# Mutating a minibinder against a Caulobacteraceae nitroreductase family protein

Target sequence: MPDHGKLAPWRFIILEGAGKARFVQQLEALAAGRADAAKLTAKLGKLKAPPLAVAVVSRTVTGEIPAWEQLMSAGAVCTTLTYAALAMGYGANWITDWYAYDEEAKTVLGLGDYEQVAGYVFLGTATEAPQERQRPDVKALTTRF

Starting binder, 71 residues: SIRFEPSEFESDEALQRAVRYLLAFASEIASLQGGLMRASSDGDPERARYYARRLRRAFRRFARERRRRRQ

Predicted complex (target, then binder):
Amino acid sequence: MPDHGKLAPWRFIILEGAGKARFVQQLEALAAGRADAAKLTAKLGKLKAPPLAVAVVSRTVTGEIPAWEQLMSAGAVCTTLTYAALAMGYGANWITDWYAYDEEAKTVLGLGDYEQVAGYVFLGTATEAPQERQRPDVKALTTRF
Amino acid sequence: SIRFEPSEFESDEALQRAVRYLLAFASEIASLQGGLMRASSDGDPERARYYARRLRRAFRRFARERRRRRQ
């Protein structure tokens, strides 16, 4: 019997060095062909900056476990990786930006059918502490049944 | 936004080792959480306790690894 605990419906693509540079170049070419080329190109700065980007790829497996739960588990990988890295003193940031959703960007990454990017996790040594963000109003987000 | 020190991953052995550990840890946690969720949904408390124990062990291991790296 399939067991979700034994199922690993994700994989990692390591983006660093020359490989990351080639990926960025291909994304720049894609962006240049779009109506909002300047905006899309500017968003690649986040990908260029870290020494390492990890693409966490959701790989949906047909079976008893719903596809939604499999995608959420890839999201759990993203958040666990991010917080574990921060806890060890590394800089870490999880984003999705346009190159997580774009079908041509998925082709550049070599994604197969039923694969999608759950996120890009950037890793390295941070040069400054993360800025404090306004926290959500949990009271406004909470109701009782 | 987070700013990163310039560095080359391929020449940073400490970062490479840390990343291998972190990917394995994140995979393990997500897999065990999925197992716990499925065991609970199936109404199987023995399997649920098994995955809960595994999760606790994984986090204790992480805490020890974090402590070693700070030394």

The target is a nitroreductase family protein from Caulobacteraceae, possibly just one domain of it. The site includes a helical face running from Ser73 to Met88, strand residues such as Trp10, Phe12 and Leu52, and loops around Pro50, Tyr90 and Thr125. The binder meets it with an N-terminal loop and two helices.

All structures and outcomes here come from computation, not from measured binding. Each variant is built on, and compared with, the best design so far, which I call the template.

## Q33N

Let's talk about Q33N, which is predicted to leave binding about the same. Gln33, in the binder's first helix, only grazes target Ala76, and the shorter Asn makes no lasting contact. There seems to be little here to lose. The starting design remains the template.

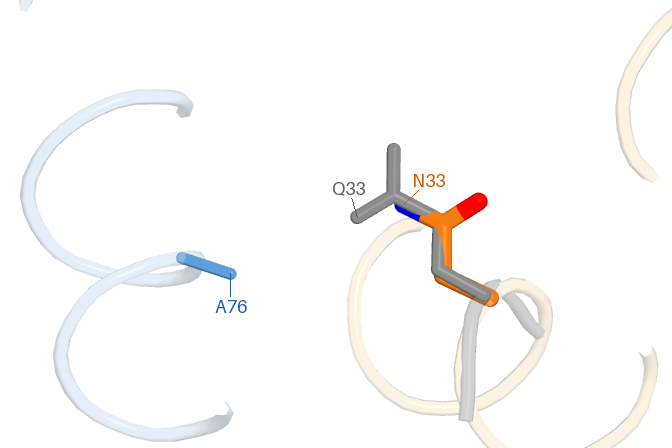
Q33N near target Ala76, with the old side chain in gray, the new one in orange and target residues in blue. In every panel, a dashed line is a polar contact in that particular model; the text counts only contacts that most of the models share.

## A30Y

For A30Y, predicted affinity falls far below the template's, so Ala stays. Ala30, in the first helix, rests against target Trp10. Tyr keeps that contact and also reaches target Ala8, Pro9, Ser73 and Val77. Elsewhere, some contacts appear while others vanish, including binder Phe4 with target Pro51 and binder Glu5 with target Thr125. My reading is that the ring needs more room than it has and shifts the binder, so touching more residues does not mean fitting better.

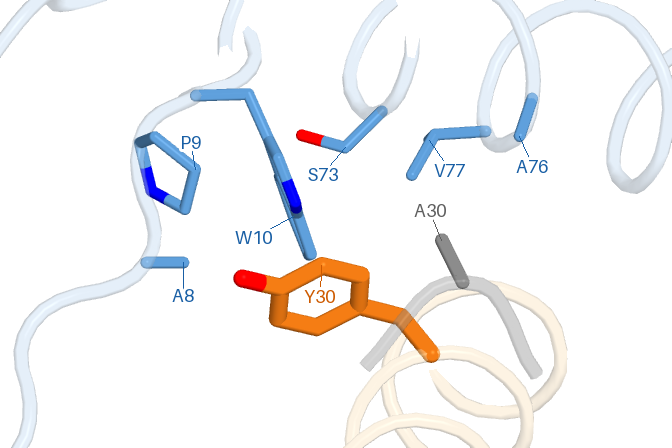
A30Y with target Ala8, Pro9, Trp10, Ser73, Ala76 and Val77.

## Y21F

Y21F scores level with the template in the prediction and is not kept. Either ring at this first-helix position lies against target Met88. Aromatic rings suit a methionine neighbor, and the Tyr hydroxyl appears dispensable.

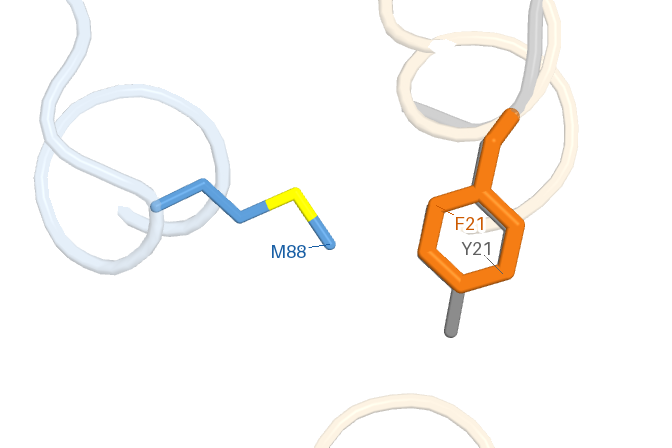
Y21F beside target Met88.

## L32I

Next is L32I, which makes no real difference to predicted binding. Neither Leu nor its isomer Ile holds a contact with the target from this spot in the first helix. The template keeps Leu.

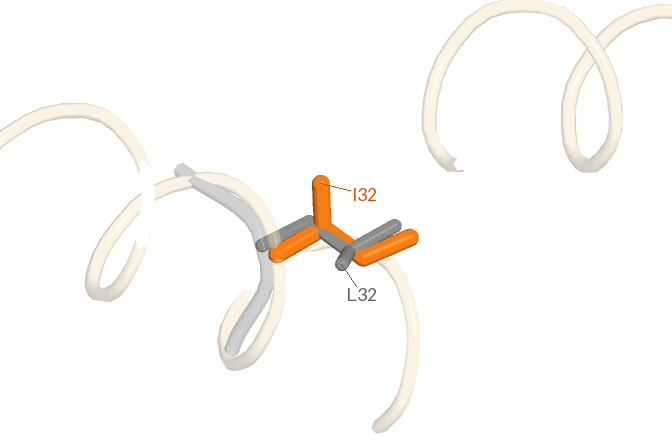
L32I, with no target residue near enough to draw.

## F4W

With F4W, predicted affinity improves on the template. Phe4, in the binder's N-terminal loop, nestles among target Pro50, Pro51, Gly91, Phe122, Leu123 and Gly124. Trp retains all of these and adds Ala49. Prolines and glycines offer good surfaces for a flat ring, and the larger indole probably covers this pocket more completely. This variant becomes the template.

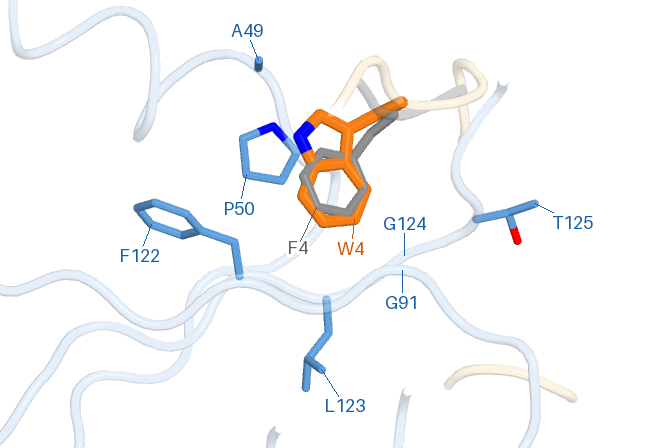
F4W among target Ala49, Pro50, Gly91, Phe122, Leu123, Gly124 and Thr125.

## Q71N

The prediction puts Q71N on a par with the F4W template. The binder's last residue has no stable contact with the target as either Gln or Asn, so shortening the amide side chain has little to affect. Gln stays.

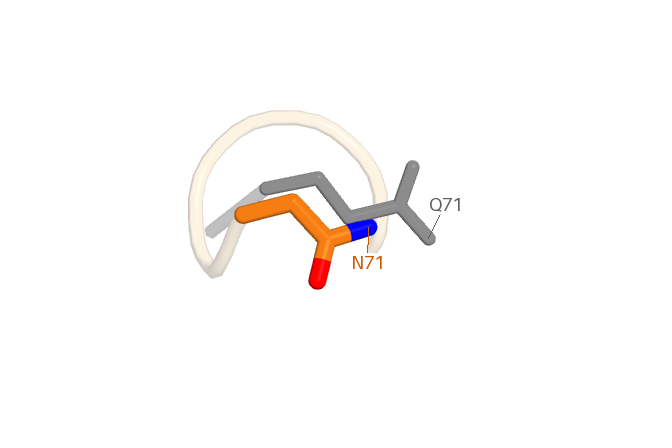
Q71N, with no target residue within drawing range.

## R70A

Now take R70A, which leaves modelled binding essentially unchanged. Arg70, in the binder's C-terminal tail, does not engage the target consistently, and neither does Ala. Its positive charge seems unimportant here, and the mutation is not carried forward.

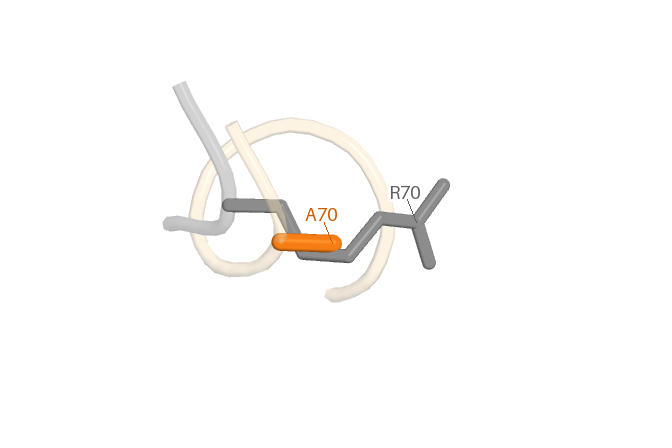
R70A, with no target residue close enough to show.

## L23Y

Predicted affinity drops sharply with L23Y, and the template keeps Leu. From the first helix, Leu23 sits against target Phe12 and Leu81. Tyr still touches Phe12 but trades Leu81 for Ile14. A likely explanation is that a long, rigid ring with a polar tip cannot settle where the branched Leu fits, and so gives up a good hydrophobic contact with the target helix.

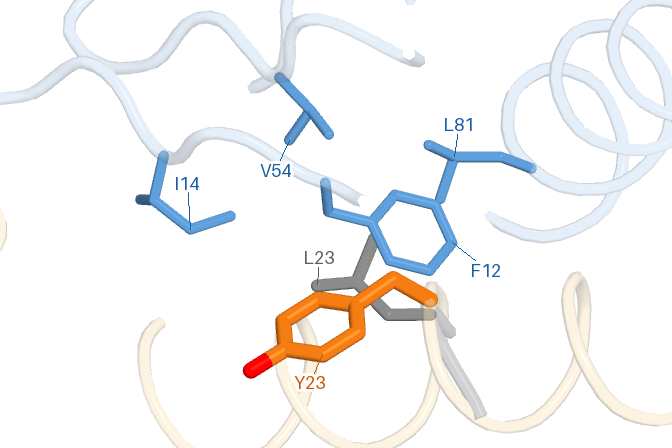
L23Y with target Phe12, Ile14, Val54 and Leu81.

## R69Y

R69Y scores above the template in the prediction. Position 69, late in the binder's second helix, touches target Met88 as either Arg or Tyr. The new contacts come from binder Gln71, which now forms a backbone-to-backbone hydrogen bond with Met88 and leans on target Gly89 and Tyr90. Plausibly the ring makes a firmer seat on the methionine than flexible, charged Arg, helping the tail to settle. The template now carries F4W and R69Y.

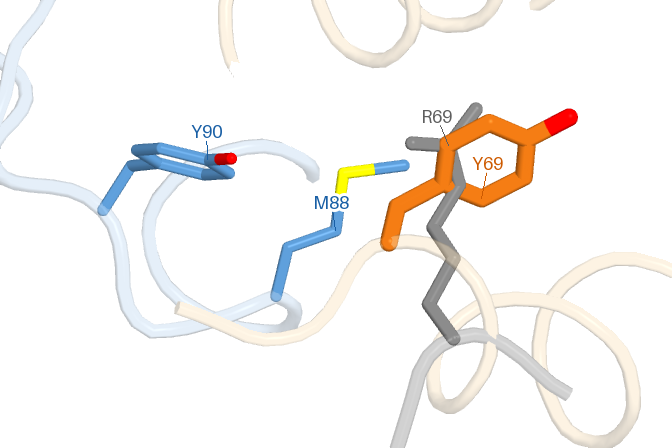
R69Y next to target Met88 and Tyr90.

## Q71N with Tyr69 in place

Consider Q71N on this template, where it is predicted to bind about equally well. Gln71 now lies against target Gly89, Tyr90 and Thr125, and hydrogen bonds to Thr125 and the Met88 backbone. Asn keeps both bonds and adds one to the Gly89 backbone, though it no longer nestles against Thr125. Either amide seems able to serve, and Gln is retained.

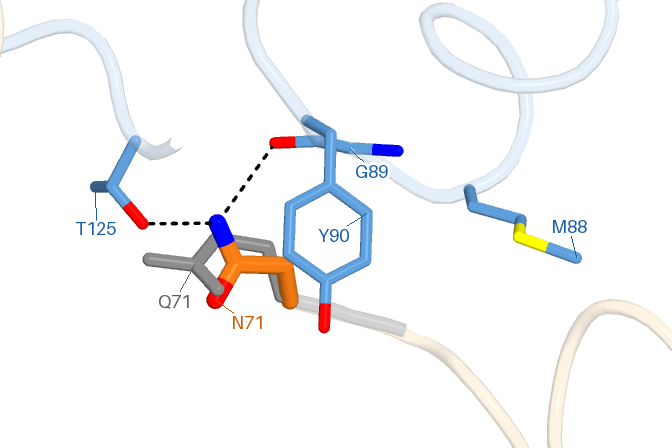
Q71N with target Met88, Gly89, Tyr90 and Thr125.

## F62I

For F62I, the computed affinity is far lower than the template's, so Phe stays. Phe62, in the second helix, spans target Ala84, Ala87 and Met88. Ile loses Ala87, and binder Gln71 lets go of target Met88, Gly89 and Tyr90. Alanines leave a shallow surface that a broad ring can cover. The smaller Ile probably underfills it and loosens this end of the binder.

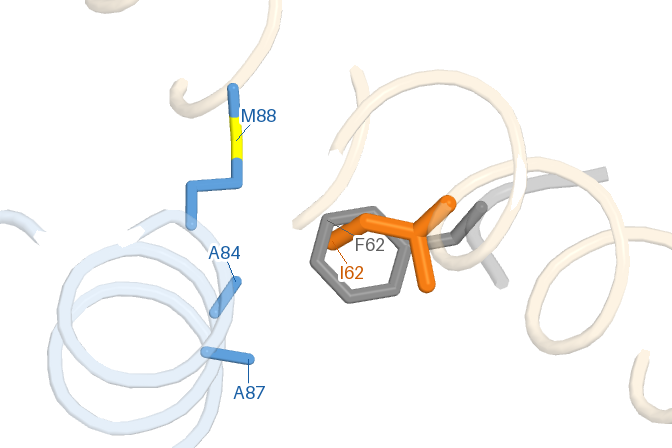
F62I against target Ala84, Ala87 and Met88.

## R66K

R66K comes out level with the template in the prediction and is not adopted. Arg66, in the second helix, rests on target Ala87 and hydrogen bonds to its backbone. Lys keeps the contact without the bond, which suggests that the bond is not essential.

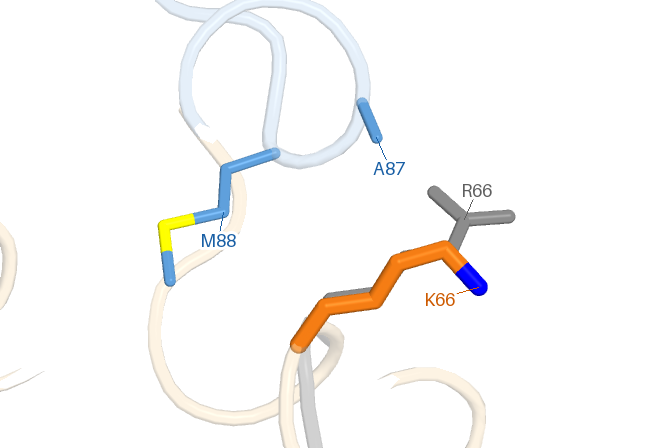
R66K near target Ala87 and Met88.

## R3N

Let's look at R3N, which has no appreciable effect on predicted binding. Arg3, in the N-terminal loop, hydrogen bonds through its backbone to target Thr127 and also touches Glu128. Asn loses Glu128 but preserves the bonds to Thr127, so the main chain seems to do the useful work. Arg remains in the template.

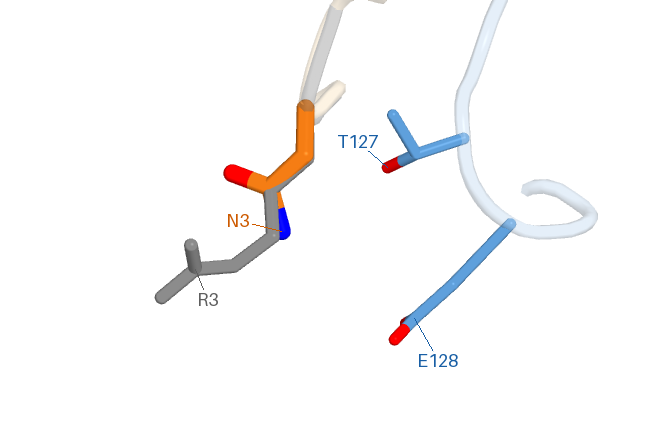
R3N with target Thr127 and Glu128.

## E5A

Predicted affinity holds steady with E5A, which is not kept. Glu5, in the same loop, pairs its backbone with that of target Thr125 and touches Thr125 and Thr127. Ala gives up only Thr127, while binder Ile2 picks up target Ala92. Again the backbone bond survives, and the side chain appears secondary.

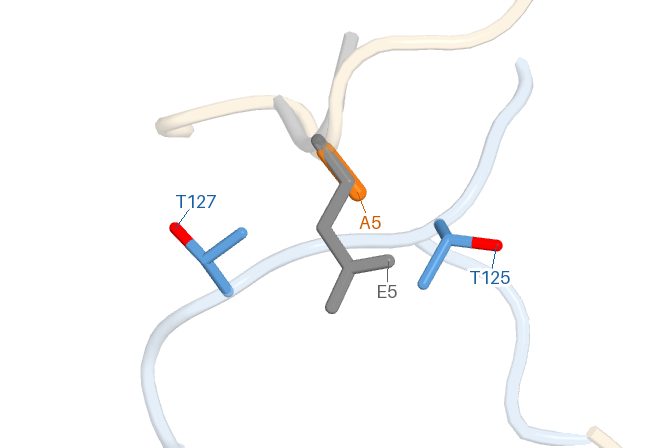
E5A with target Thr125 and Thr127.

## R66I

The prediction places R66I below the template, so Arg stays. Ile still touches target Ala87 but lacks the hydrogen bond. Lys lacks it too and is tolerated, so that loss alone is a poor explanation. With Ile, binder Gln71 also loses target Met88 and Gly89, and binder Met37 loses target Glu69. Perhaps a long, flexible, positive side chain suits the end of the target helix, where backbone carbonyls are exposed, better than a short, branched, nonpolar one.

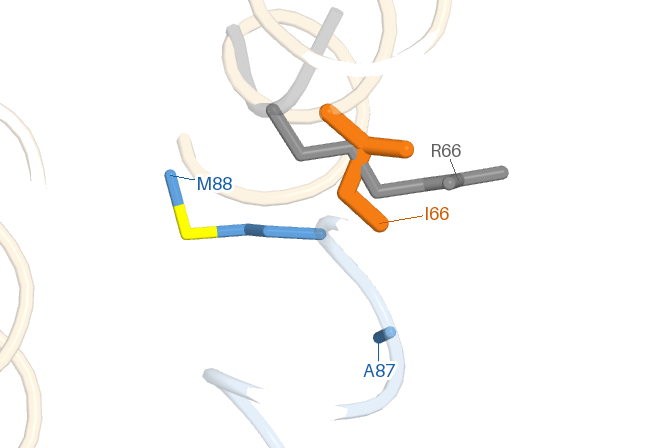
R66I near target Ala87 and Met88.

## A26L

On to A26L, which is predicted to weaken binding greatly and is dropped. Ala26, in the first helix, fits against target Val77, Thr80 and Leu81. Leu is bigger, yet loses Val77. Distant contacts change too: binder Phe9 leaves target Glu16 and Leu52, binder Tyr21 leaves Met88, and binder Leu15 gains Pro51 and Leu52. I infer that the helices sit so close here that the added bulk displaces the binder.

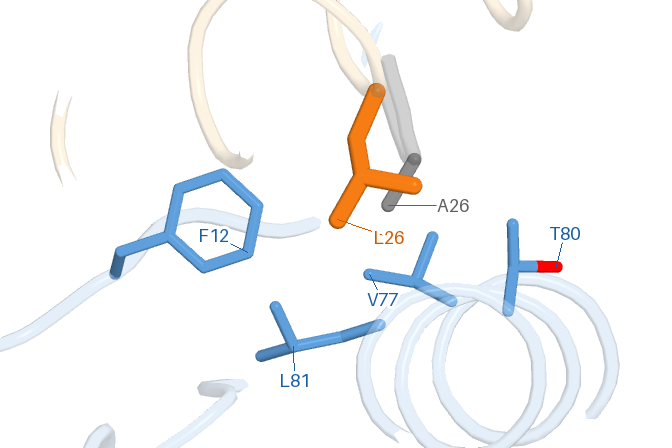
A26L with target Phe12, Val77, Thr80 and Leu81.

## A30R

With A30R, predicted affinity declines from the template, which keeps Ala. Arg maintains the contact with target Trp10, reaches Ser73 and Val77, and hydrogen bonds to Ser73. Meanwhile, binder Met37 loses target Glu69 and binder Ile2 gains target Pro130. As with Tyr, the new contacts do not seem to pay for the bulk. The penalty is milder, possibly because Arg can bend, although the templates also differ.

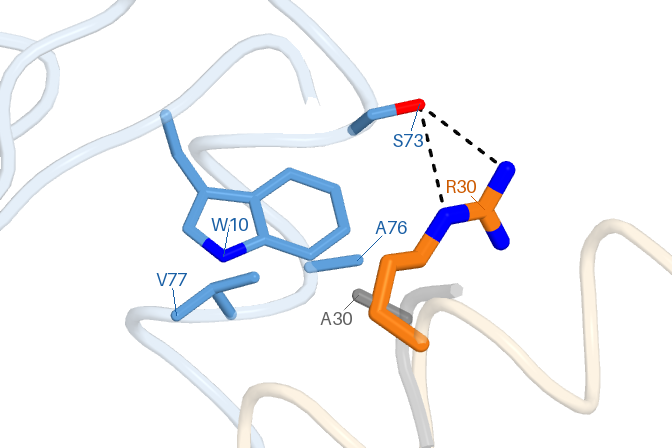
A30R with target Trp10, Ser73, Ala76 and Val77.

## R70A with Tyr69 in place

On this template, R70A is predicted to score about even and is not kept. Arg70 now just brushes target Ala87 and Met88, and Ala brushes only Met88. Even with its neighbors on both sides engaged, this side chain seems to contribute little.

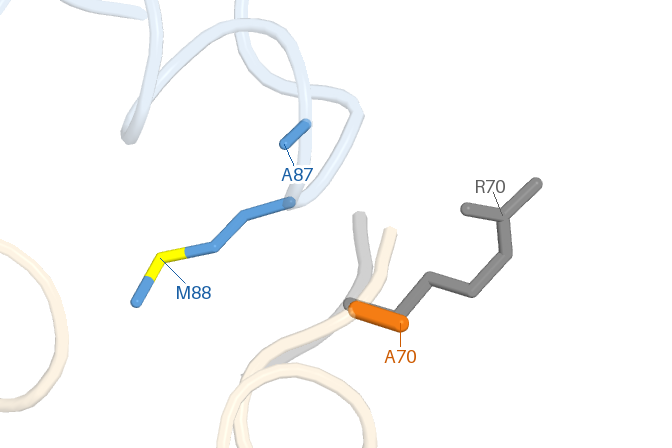
R70A near target Ala87 and Met88.

## The resulting design

The best design overall carries F4W and R69Y. It is predicted to bind better than the starting design, and its interface is modelled with confidence.

Final sequence: SIRWEPSEFESDEALQRAVRYLLAFASEIASLQGGLMRASSDGDPERARYYARRLRRAFRRFARERRRYRQ

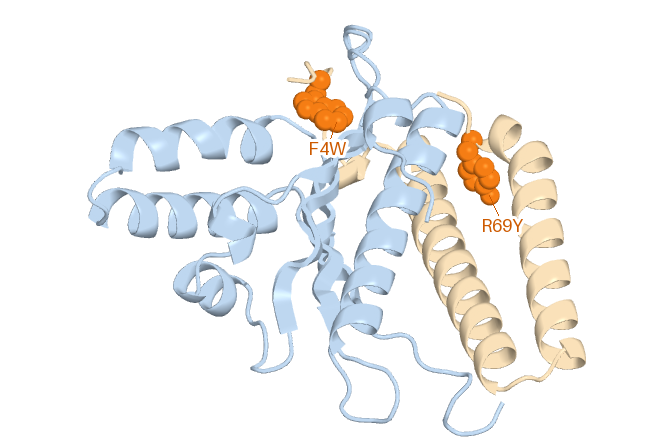
The whole final complex, with the target in pale blue, the binder in pale orange and side chains that differ from the start as orange spheres.

## What this target wants from a binder

The predictions favor aromatic side chains where the target offers room for them. Binder position 4 prefers Trp to Phe in the pocket around target Pro50 and Phe122. Position 62 prefers Phe to Ile over target Ala84, Ala87 and Met88, and position 69 prefers Tyr to Arg against Met88. At position 21, Tyr and Phe do equally well.

Along the first helix, the predictions favor a close fit: Leu at 23 against target Phe12 and Leu81, Ala at 26 against the target helix, and Ala at 30 against Trp10. Avoid adding bulk at these positions, even when it brings new contacts. Binder Leu22, Phe25 and Ile29 extend this hydrophobic face in the model, but no variant tests them.

At the edges, keep the backbone hydrogen bonds from binder positions 3 and 5 to target Thr127 and Thr125, and from position 71 to Met88. All of them survive the side-chain swaps tried at those positions. Position 66 favors Arg or Lys over Ile, while the changes tried at 32, 33 and 70 make little difference to predicted binding.